The starting design is a nanobody directed at a PIN domain-containing protein from Pseudomonas.

Target: MALKLFIDNDVILKLAQYGMLEHLPKLFTRSEKIQVSVLDSARYKLLPKQNPLKLCKSEEAAAQISTLLGLAHKISASDVDLDVLEKLHAVPGIDAGEALLFAAAAADAECVVLTGDKRALIGLSEHHLEAIAPSLKCKIITLEGLIWGFVEHDHTGTQHAIRSNPAVDKALTMVFGVSTAATEESVQAGLNSYVGHVRKLLGEMINNGPPFD

Starting design: EVQLVESGGGVVQPGGSLRLSCAASGFTLSDYRMEWVRQAPGKGPEWVSSIGPLLDYTLYADSVKGRFTISRDNSKNTLYLQMNSLRPEDTALYYCARGKHSFSGPRRGDYDYSSQGTLVTVSS

Predicted complex (target, then binder):
């Protein structure tokens, strides 16, 4: 049985800009197979026809995104409980894309959701979705959680990737060091702080990893 | 011990085709970004093509796009470069290279092991 990765567009873009998107499967070593699932909007938002390199920042990032999208399944509203989808979309901070990601994850027994949208996570935490929350148990992984997984796999490579691309994500740039490289202990403390904060908000919905599977 | 052994070079007329092979041992080829690099007489190394780990995305130098195809066969642990529509300016020593360990960022030309090279001569 394949593990399904439901990935939001922001995570796809940032991992590609860091050169880490191609390495994502290394974080899920206990599963025999991984199926990537994305929003229908991913191609037109991430690879706009006029100038995809303006957004992607490099040919390598654009190629990683294009290849991933060619292999990915598209999440369909027909695959989800429409009542669940409507309840999620009614939550302030959760837009249609995030609602579809969460609804798809709630319907699937073996999956995770890779998301960086803090407003959607706050919305999820504040609106007491008792009928939905058990279905999301251990499924949510934030961008900072993913980066922590990459650090455990290869700290030096991860720090190099982040510090070589300081414009991609301000919080991660500060964690890994602006002027000089942060120590391993400082990086771990910073990532733990971000992940720990989200865990306080979402409790059991946050994945226990790394390892995430 | 990591080894990369290439073959398939030779002399070919303009417009012809060659397929280069690079047999890898000591590591699983699909775990690494793999590259083809060439060095023409009297010039420095020139990156030709890359194939990414796991997702198999491919990139090509502008000078070879549409004519060259990088690929690999994981069951044989072997990397390939199919070269079509060859031109005299493709004459060079061609070698394969293994990208440094993952997460070094999206950087072509950053490798830790290379083969010795096979000569391709395109006579005009």
């Amino acid at each position: 049985m394949a593990l399904k990765l439901f990935i939001d567009n922001d995570v796809i873009l940032k991992l590609a800009q860091y050169g880490m998107l191609e390495h994502l499967p290394k974080l899920f070593t206990r599963s025999e197979k991984i199926q990537v699932s994305v929003l229908d909007s991913a191609r037109y938002k991430l690879l706009p026809k006029q100038n995809p390199l303006k957004l992607c920042k490099s040919e390598e990032a654009a190629a990683q995104i294009s290849t991933l999208l060619g292999l990915a399944h598209k999440i369909s509203a027909s695959d989800v409980d429409l009542d669940v989808l409507e309840k999620l979309h009614a939550v302030p901070g959760i837009d249609a894309g995030e609602a579809l990601l969460f609804a798809a994850a709630a319907a699937d027994a073996e999956c995770v959701v890779l998301t960086g949208d803090k407003r959607a996570l706050i919305g999820l935490s504040e609106h007491h979705l008792e009928a939905i929350a058990p279905s999301l148990k251990c499924k949510i992984i934030t961008l900072e959680g993913l980066i922590w997984g990459f650090v455990e796999h290869d700290h030096t490579g991860t720090q190099h990737a982040i510090r070589s691309n300081p414009a991609v994500d301000k919080a991660l740039t500060m964690v890994f060091g602006v002027s000089t490289a942060a120590t391993e202990e400082s990086v771990q403390a910073g990532l733990n702080s971000y992940v720990g904060h989200v865990r306080k908000l979402l409790g059991e919905m946050i994945n226990n990893g790394p390892p995430f599977d | 011990e990591v080894q990369l052994v290439e073959s398939g070079g030779g002399v070919v007329q303009p417009g012809g085709s060659l397929r280069l092979s690079c047999a890898a041992s000591g590591f699983t080829l699909s775990d690494y970004r793999m590259e083809w690099v060439r060095q023409a007489p009297g010039k420095g190394p020139e990156w030709v093509s890359s194939i990414g780990p796991l997702l198999d995305y491919t990139l090509y130098a502008d000078s070879v796009k549409g004519r060259f195809t990088i690929s690999r066969d994981n069951s044989k642990n072997t990397l390939y470069l199919q070269m079509n529509s060859l031109r005299p300016e493709d004459t060079a020593l061609y070698y394969c290279a293994r990208g440094k360990h993952s997460f070094s960022g999206p950087r072509r030309g950053d490798y830790d092991y290379s083969s010795q090279g096979t000569l391709v001569t395109v006579s005009s």

Every structure and outcome here is a computed estimate, plausible but never measured. Numbering is sequential along each chain, not by an antibody scheme.

The binder sits on a mostly helical surface. Its P53, L55 and Y57 gather around target E22, while its L59 and R108 meet the acidic patch at target E59. Binder F103 lies against target H23, K26, F150, H153, D154 and G157. Each mutant is made from, and compared with, the best design so far, called the working design.

## Mutant 1

What does F103->H + R107->Y do?

Result: The pair is predicted to destabilize the complex, leaving no reliable pose. Binder R107 only grazes target H160, whereas F103 is extensively packed. Putting a smaller, more polar ring at 103 is the likelier cause.

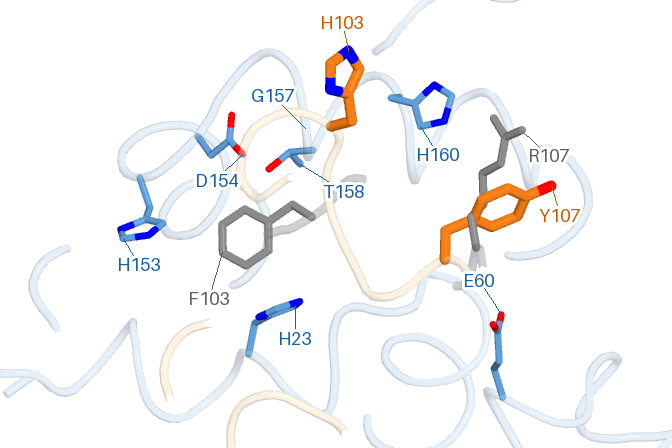
F103->H + R107->Y overlaid on the earlier pose near target H23, D154 and H160, with old side chains gray, new ones orange and target residues blue. Here and below, any dashes link polar atoms that lie close in one sampled model; the text goes by what most predictions agree on, which may be fewer bonds.

## Mutant 2

How does L55->Y + F103->K fare?

Result: Destabilization is predicted, and the binder's placement becomes uncertain. Binder L55 rests on target E22 and L68, and F103 on target F150. Both changes bring polar groups to these partly hydrophobic sites, so either could contribute.

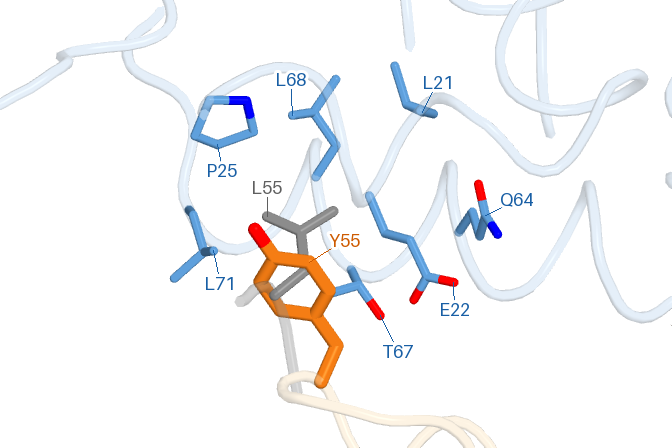
L55->Y among target L21, E22, L68 and L71.

## Mutant 3

What follows from D31->K + S104->I?

Result: The complex is predicted to be destabilized, with no clear pose. Lysine may repel target K26, which binder D31 brushes. Branched isoleucine may crowd the backbone hydrogen bond between binder S104 and target H160.

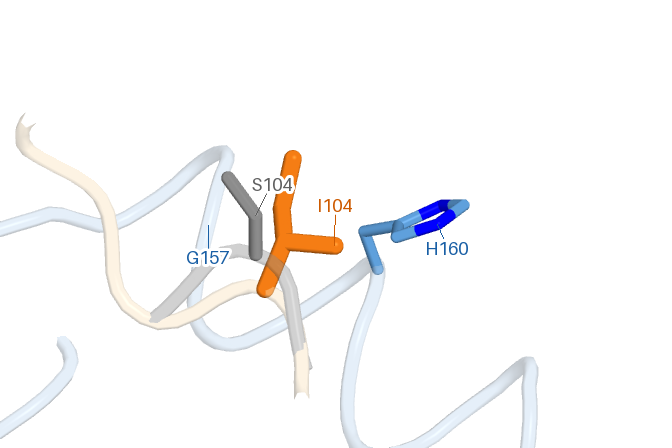
S104->I beside target G157 and H160.

## Mutant 4

What is the effect of P106->K + R107->D?

Result: Predicted stability is about the same, so neither change is kept. Binder 106 trades packing on target G19 and E60 for contact with S58 and a hydrogen bond to N165. Binder D107 hydrogen-bonds to target H160. Meanwhile binder L54 loses target P25 and binder F103 loses target H153, perhaps cancelling the gains.

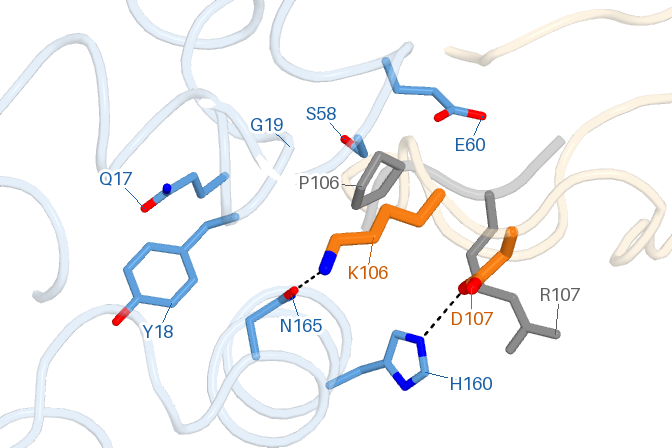
P106->K + R107->D near target S58, E60, H160 and N165.

## Mutant 5

What happens with Y57->F + F103->V?

Result: These changes are predicted to destabilize the complex, and no dependable arrangement emerges. Binder 57 loses the hydroxyl that presumably hydrogen-bonds to target E22. Valine keeps 103 hydrophobic but is probably too short to span target H23 and F150.

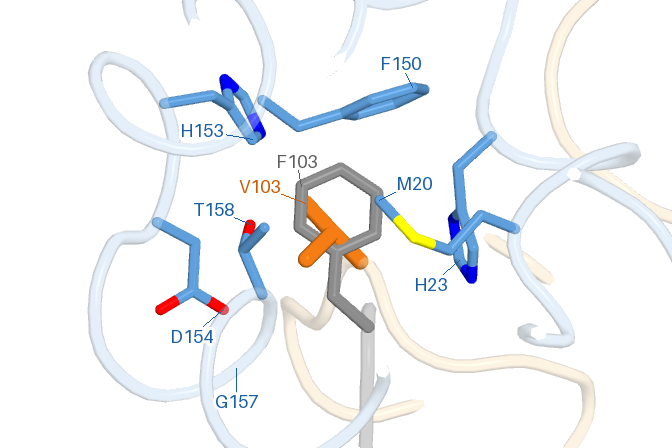
F103->V among target H23, F150 and D154.

## Mutant 6

How does L55->V + L59->Y compare?

Result: It is predicted to destabilize the complex, leaving the pose unresolved. Valine may fall short of target L68, while tyrosine may be too bulky where binder L59 meets target E59, E60 and A63.

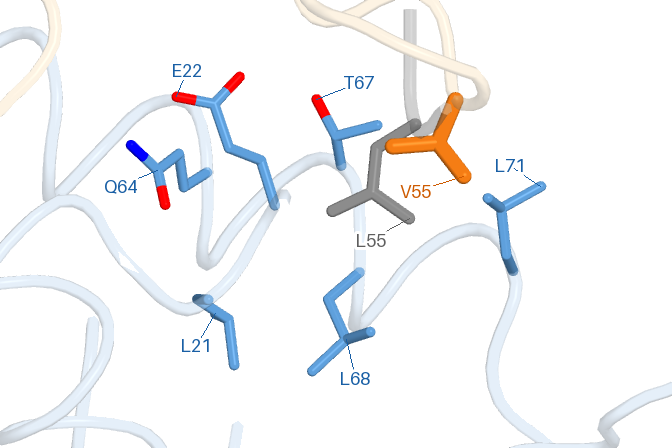
L55->V overlaid on the earlier pose near target E22 and L68.

## Mutant 7

What comes of L59->W + S102->D?

Result: The prediction is a destabilized complex without a trustworthy pose. Binder S102 hydrogen-bonds to target K26. Aspartate might suit that lysine, but target D154 is also near and could repel it. Tryptophan may also fit poorly against target A63.

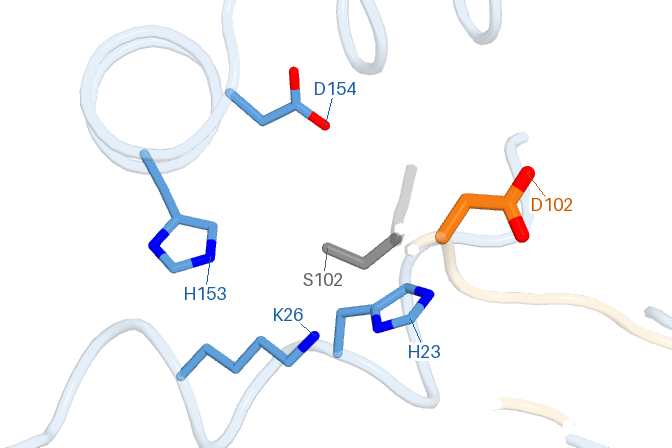
S102->D overlaid on the earlier pose near target K26 and D154.

## Mutant 8

What about F103->Q + R107->K?

Result: This mutant is predicted to destabilize the complex and cannot be placed with confidence. Lysine preserves the charge at peripheral 107, so suspicion falls on polar glutamine replacing the ring against target H23 and F150.

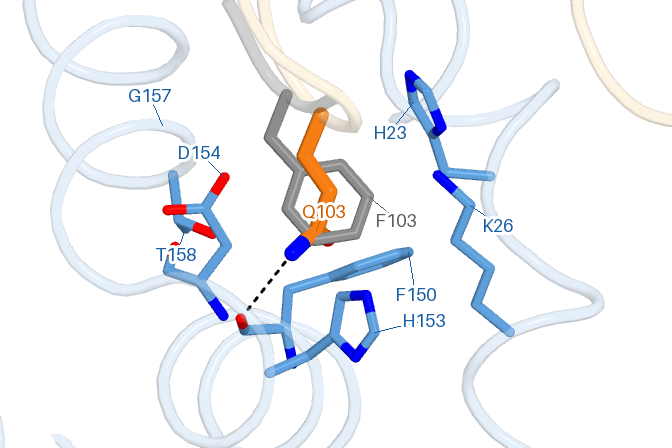
F103->Q among target H23, F150 and H153.

## Mutant 9

Where does R108->P + D110->Y lead?

Result: It leads to predicted destabilization and an uncertain pose. Proline cannot make binder R108's salt bridge to target E59, and it constrains the backbone. Binder D110 has no lasting target contact, so the contacts leave its role unexplained.

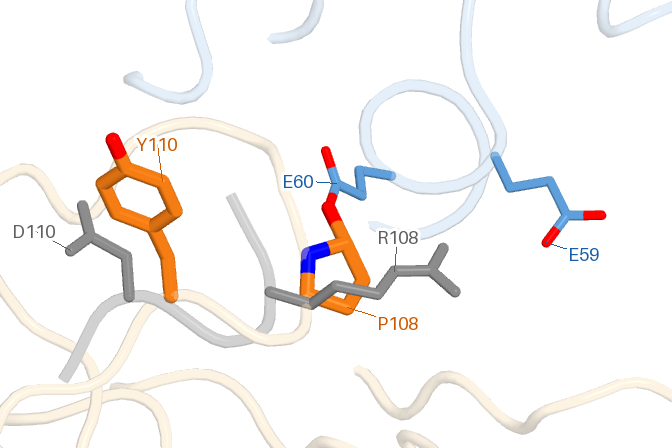
R108->P + D110->Y near target E59 and E60.

## Mutant 10

How does the complex respond to L55->W + S102->D?

Result: It is predicted to be destabilized, with no settled pose. Tryptophan adds bulk by target E22 and L68, and aspartate replaces the serine bonded to target K26. S102->D also appears in mutant 7, which makes it a suspect without isolating it.

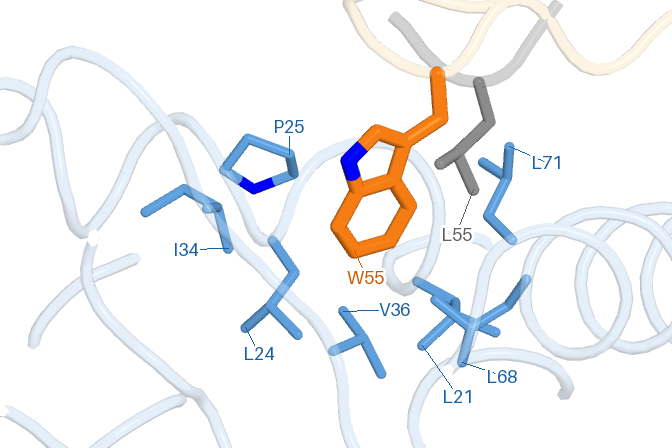
L55->W among target L21, V36, L68 and L71.

## Mutant 11

What does P53->A + D56->G do?

Result: The pair is predicted to stabilize the complex, and both changes enter the working design. Binder A53 still touches target E22 and adds a backbone hydrogen bond to it, although binder Y57 loses its own bond there. Alanine has the backbone NH that proline lacks, a plausible source of the gain. Position 56 makes no steady contact before or after, but glycine may help the loop turn.

In this design, binder L55 also reaches target L21, and binder D31 packs against target K26 with a backbone hydrogen bond.

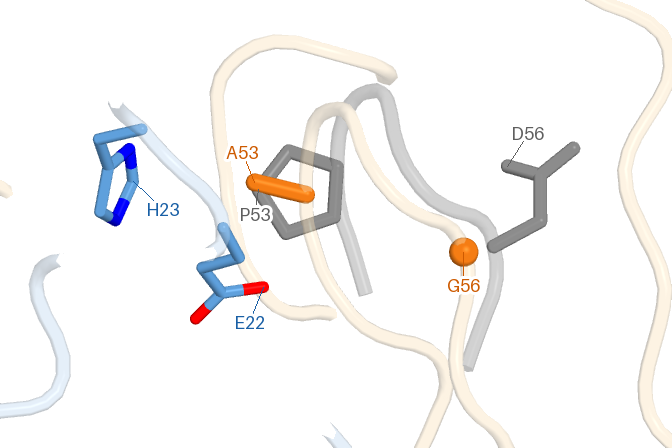
P53->A + D56->G beside target E22 and H23.

## Mutant 12

How does L55->R + L59->M fare?

Result: Strong destabilization is predicted, and the pose becomes unreliable. Arginine would bring a charge against target L21 and L68, probably a costly burial. Methionine may also match target A63 less well than leucine does.

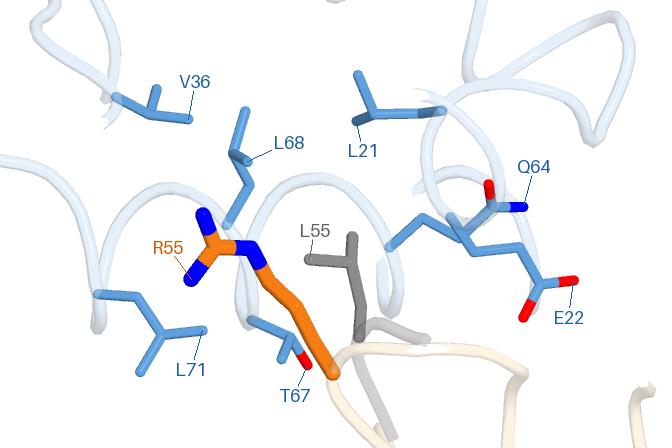
L55->R overlaid on the earlier pose near target L21, V36 and L68.

## Mutant 13

What follows from G52->L + L59->T?

Result: The changes are predicted to destabilize the complex greatly, with no clear placement. Binder G52 skims target E22 and may have no room for a side chain. Threonine offers less hydrophobic reach toward target E59, E60 and A63.

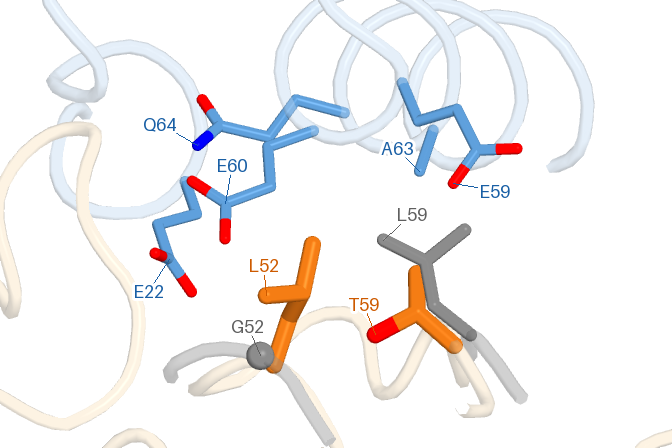
G52->L + L59->T near target E22, E60 and A63.

## Mutant 14

What is the effect of D31->T + L59->W?

Result: The complex is predicted to be sharply destabilized, its geometry in doubt. Threonine removes a negative charge beside target K26. As in mutant 7, tryptophan may overfill leucine's place against target A63.

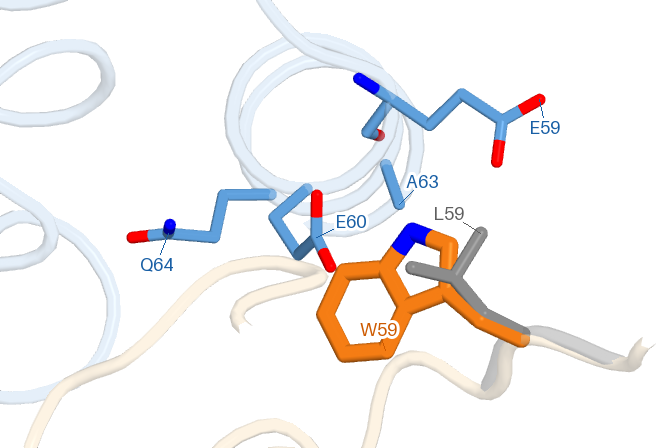
L59->W overlaid on the earlier pose near target E59, E60 and A63.

## Mutant 15

What happens with L55->W + R107->T?

Result: Stabilization is predicted, and both changes are carried forward. Binder W55 keeps leucine's contacts with target L21, E22 and L68 and adds L24, P25, V36 and L71. T107 has no steady contact, where arginine merely brushed target E60, so filling this hydrophobic pocket probably explains the gain.

Mutant 10 carries the same tryptophan, but with S102->D and without the changes at 53 and 56. A partner change or a different loop can apparently mask a useful side chain.

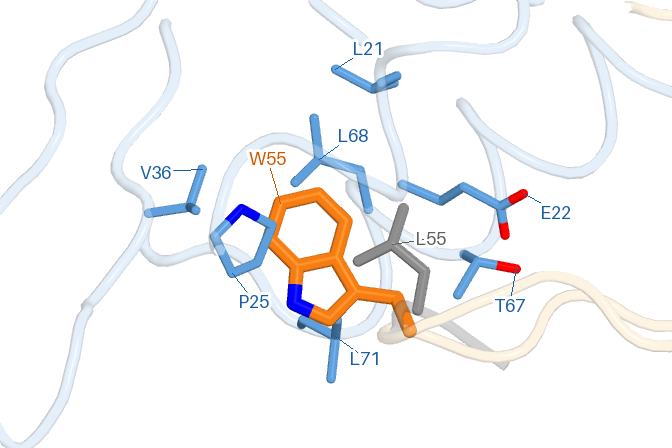
L55->W among target L21, P25, V36, L68 and L71.

## Mutant 16

How does L54->W + L59->Y compare?

Result: It is predicted to destabilize the complex severely, and no convincing pose remains. Binder L54 lies against target H23, P25 and K26, where tryptophan may not fit. Tyrosine at 59 may again crowd the target helix around A63.

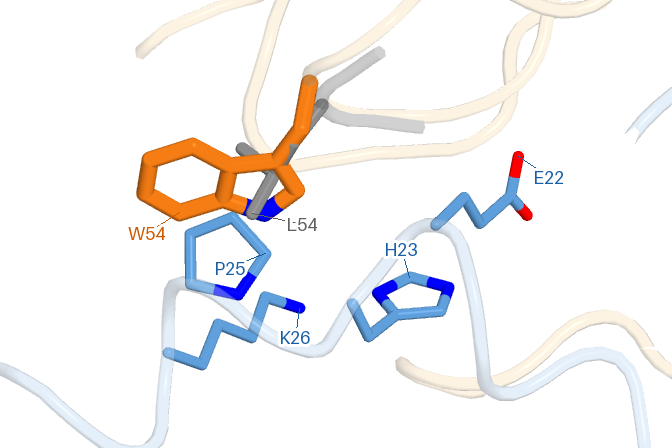
L54->W beside target E22, H23, P25 and K26.

## Mutant 17

What comes of L54->A + P106->L?

Result: This pair is predicted to stabilize the complex and joins the working design. Binder A54 gives up target H23 and K26, keeps P25 and gains a backbone-to-backbone hydrogen bond with E22, perhaps because the loop can sit closer. Binder L106 packs against target Y18, G19 and E60, where proline only grazed E60 and N165. Binder Y57 also gains contact with target T67. Either change, or both, could be responsible.

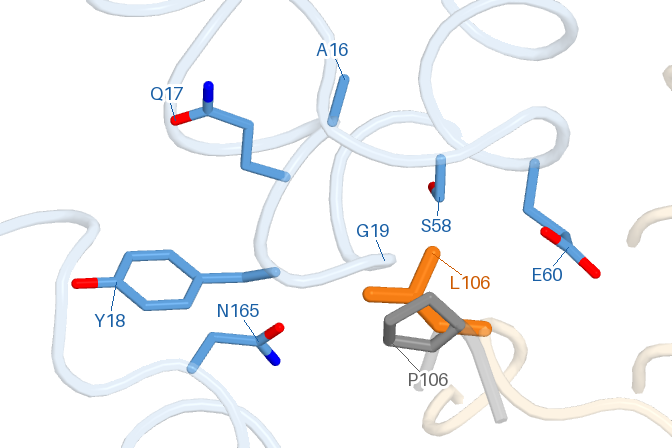
P106->L near target Y18, G19, E60 and N165.

## The final design

Mutant 17 is the best overall, with a complex predicted to be far more stable than the starting one. It carries P53->A + L54->A + L55->W + D56->G + P106->L + R107->T.

Final design: EVQLVESGGGVVQPGGSLRLSCAASGFTLSDYRMEWVRQAPGKGPEWVSSIGAAWGYTLYADSVKGRFTISRDNSKNTLYLQMNSLRPEDTALYYCARGKHSFSGLTRGDYDYSSQGTLVTVSS

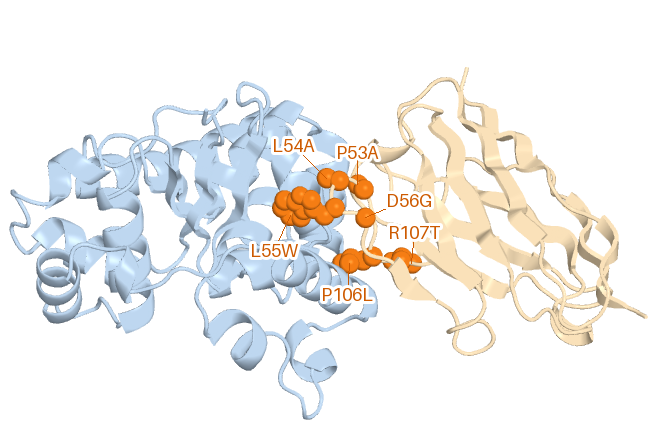
The whole final complex, target pale blue and binder pale orange, with side chains that differ from the start as orange spheres.

## What this target wants

Because every change comes paired, preferences at single positions are inferences. The predictions favor two aromatic anchors on the binder: W55 in the pocket lined by target L21, V36, L68 and L71, and F103 against target H23 and F150. They favor small residues at binder 53 and 54, with backbone hydrogen bonds to target E22, and Y57 packed alongside. Leucine suits binder 59, against target A63, and binder 106, against target Y18. Among polar contacts, they favor keeping binder D31 by target K26, S102 by target H23, K26 and D154, and R108 paired with target E59 and E60.

They disfavor smaller or more polar residues at binder 103, positive charge at 55, bulk at 52, large aromatics at 54 or 59, aspartate at 102 and proline at 108.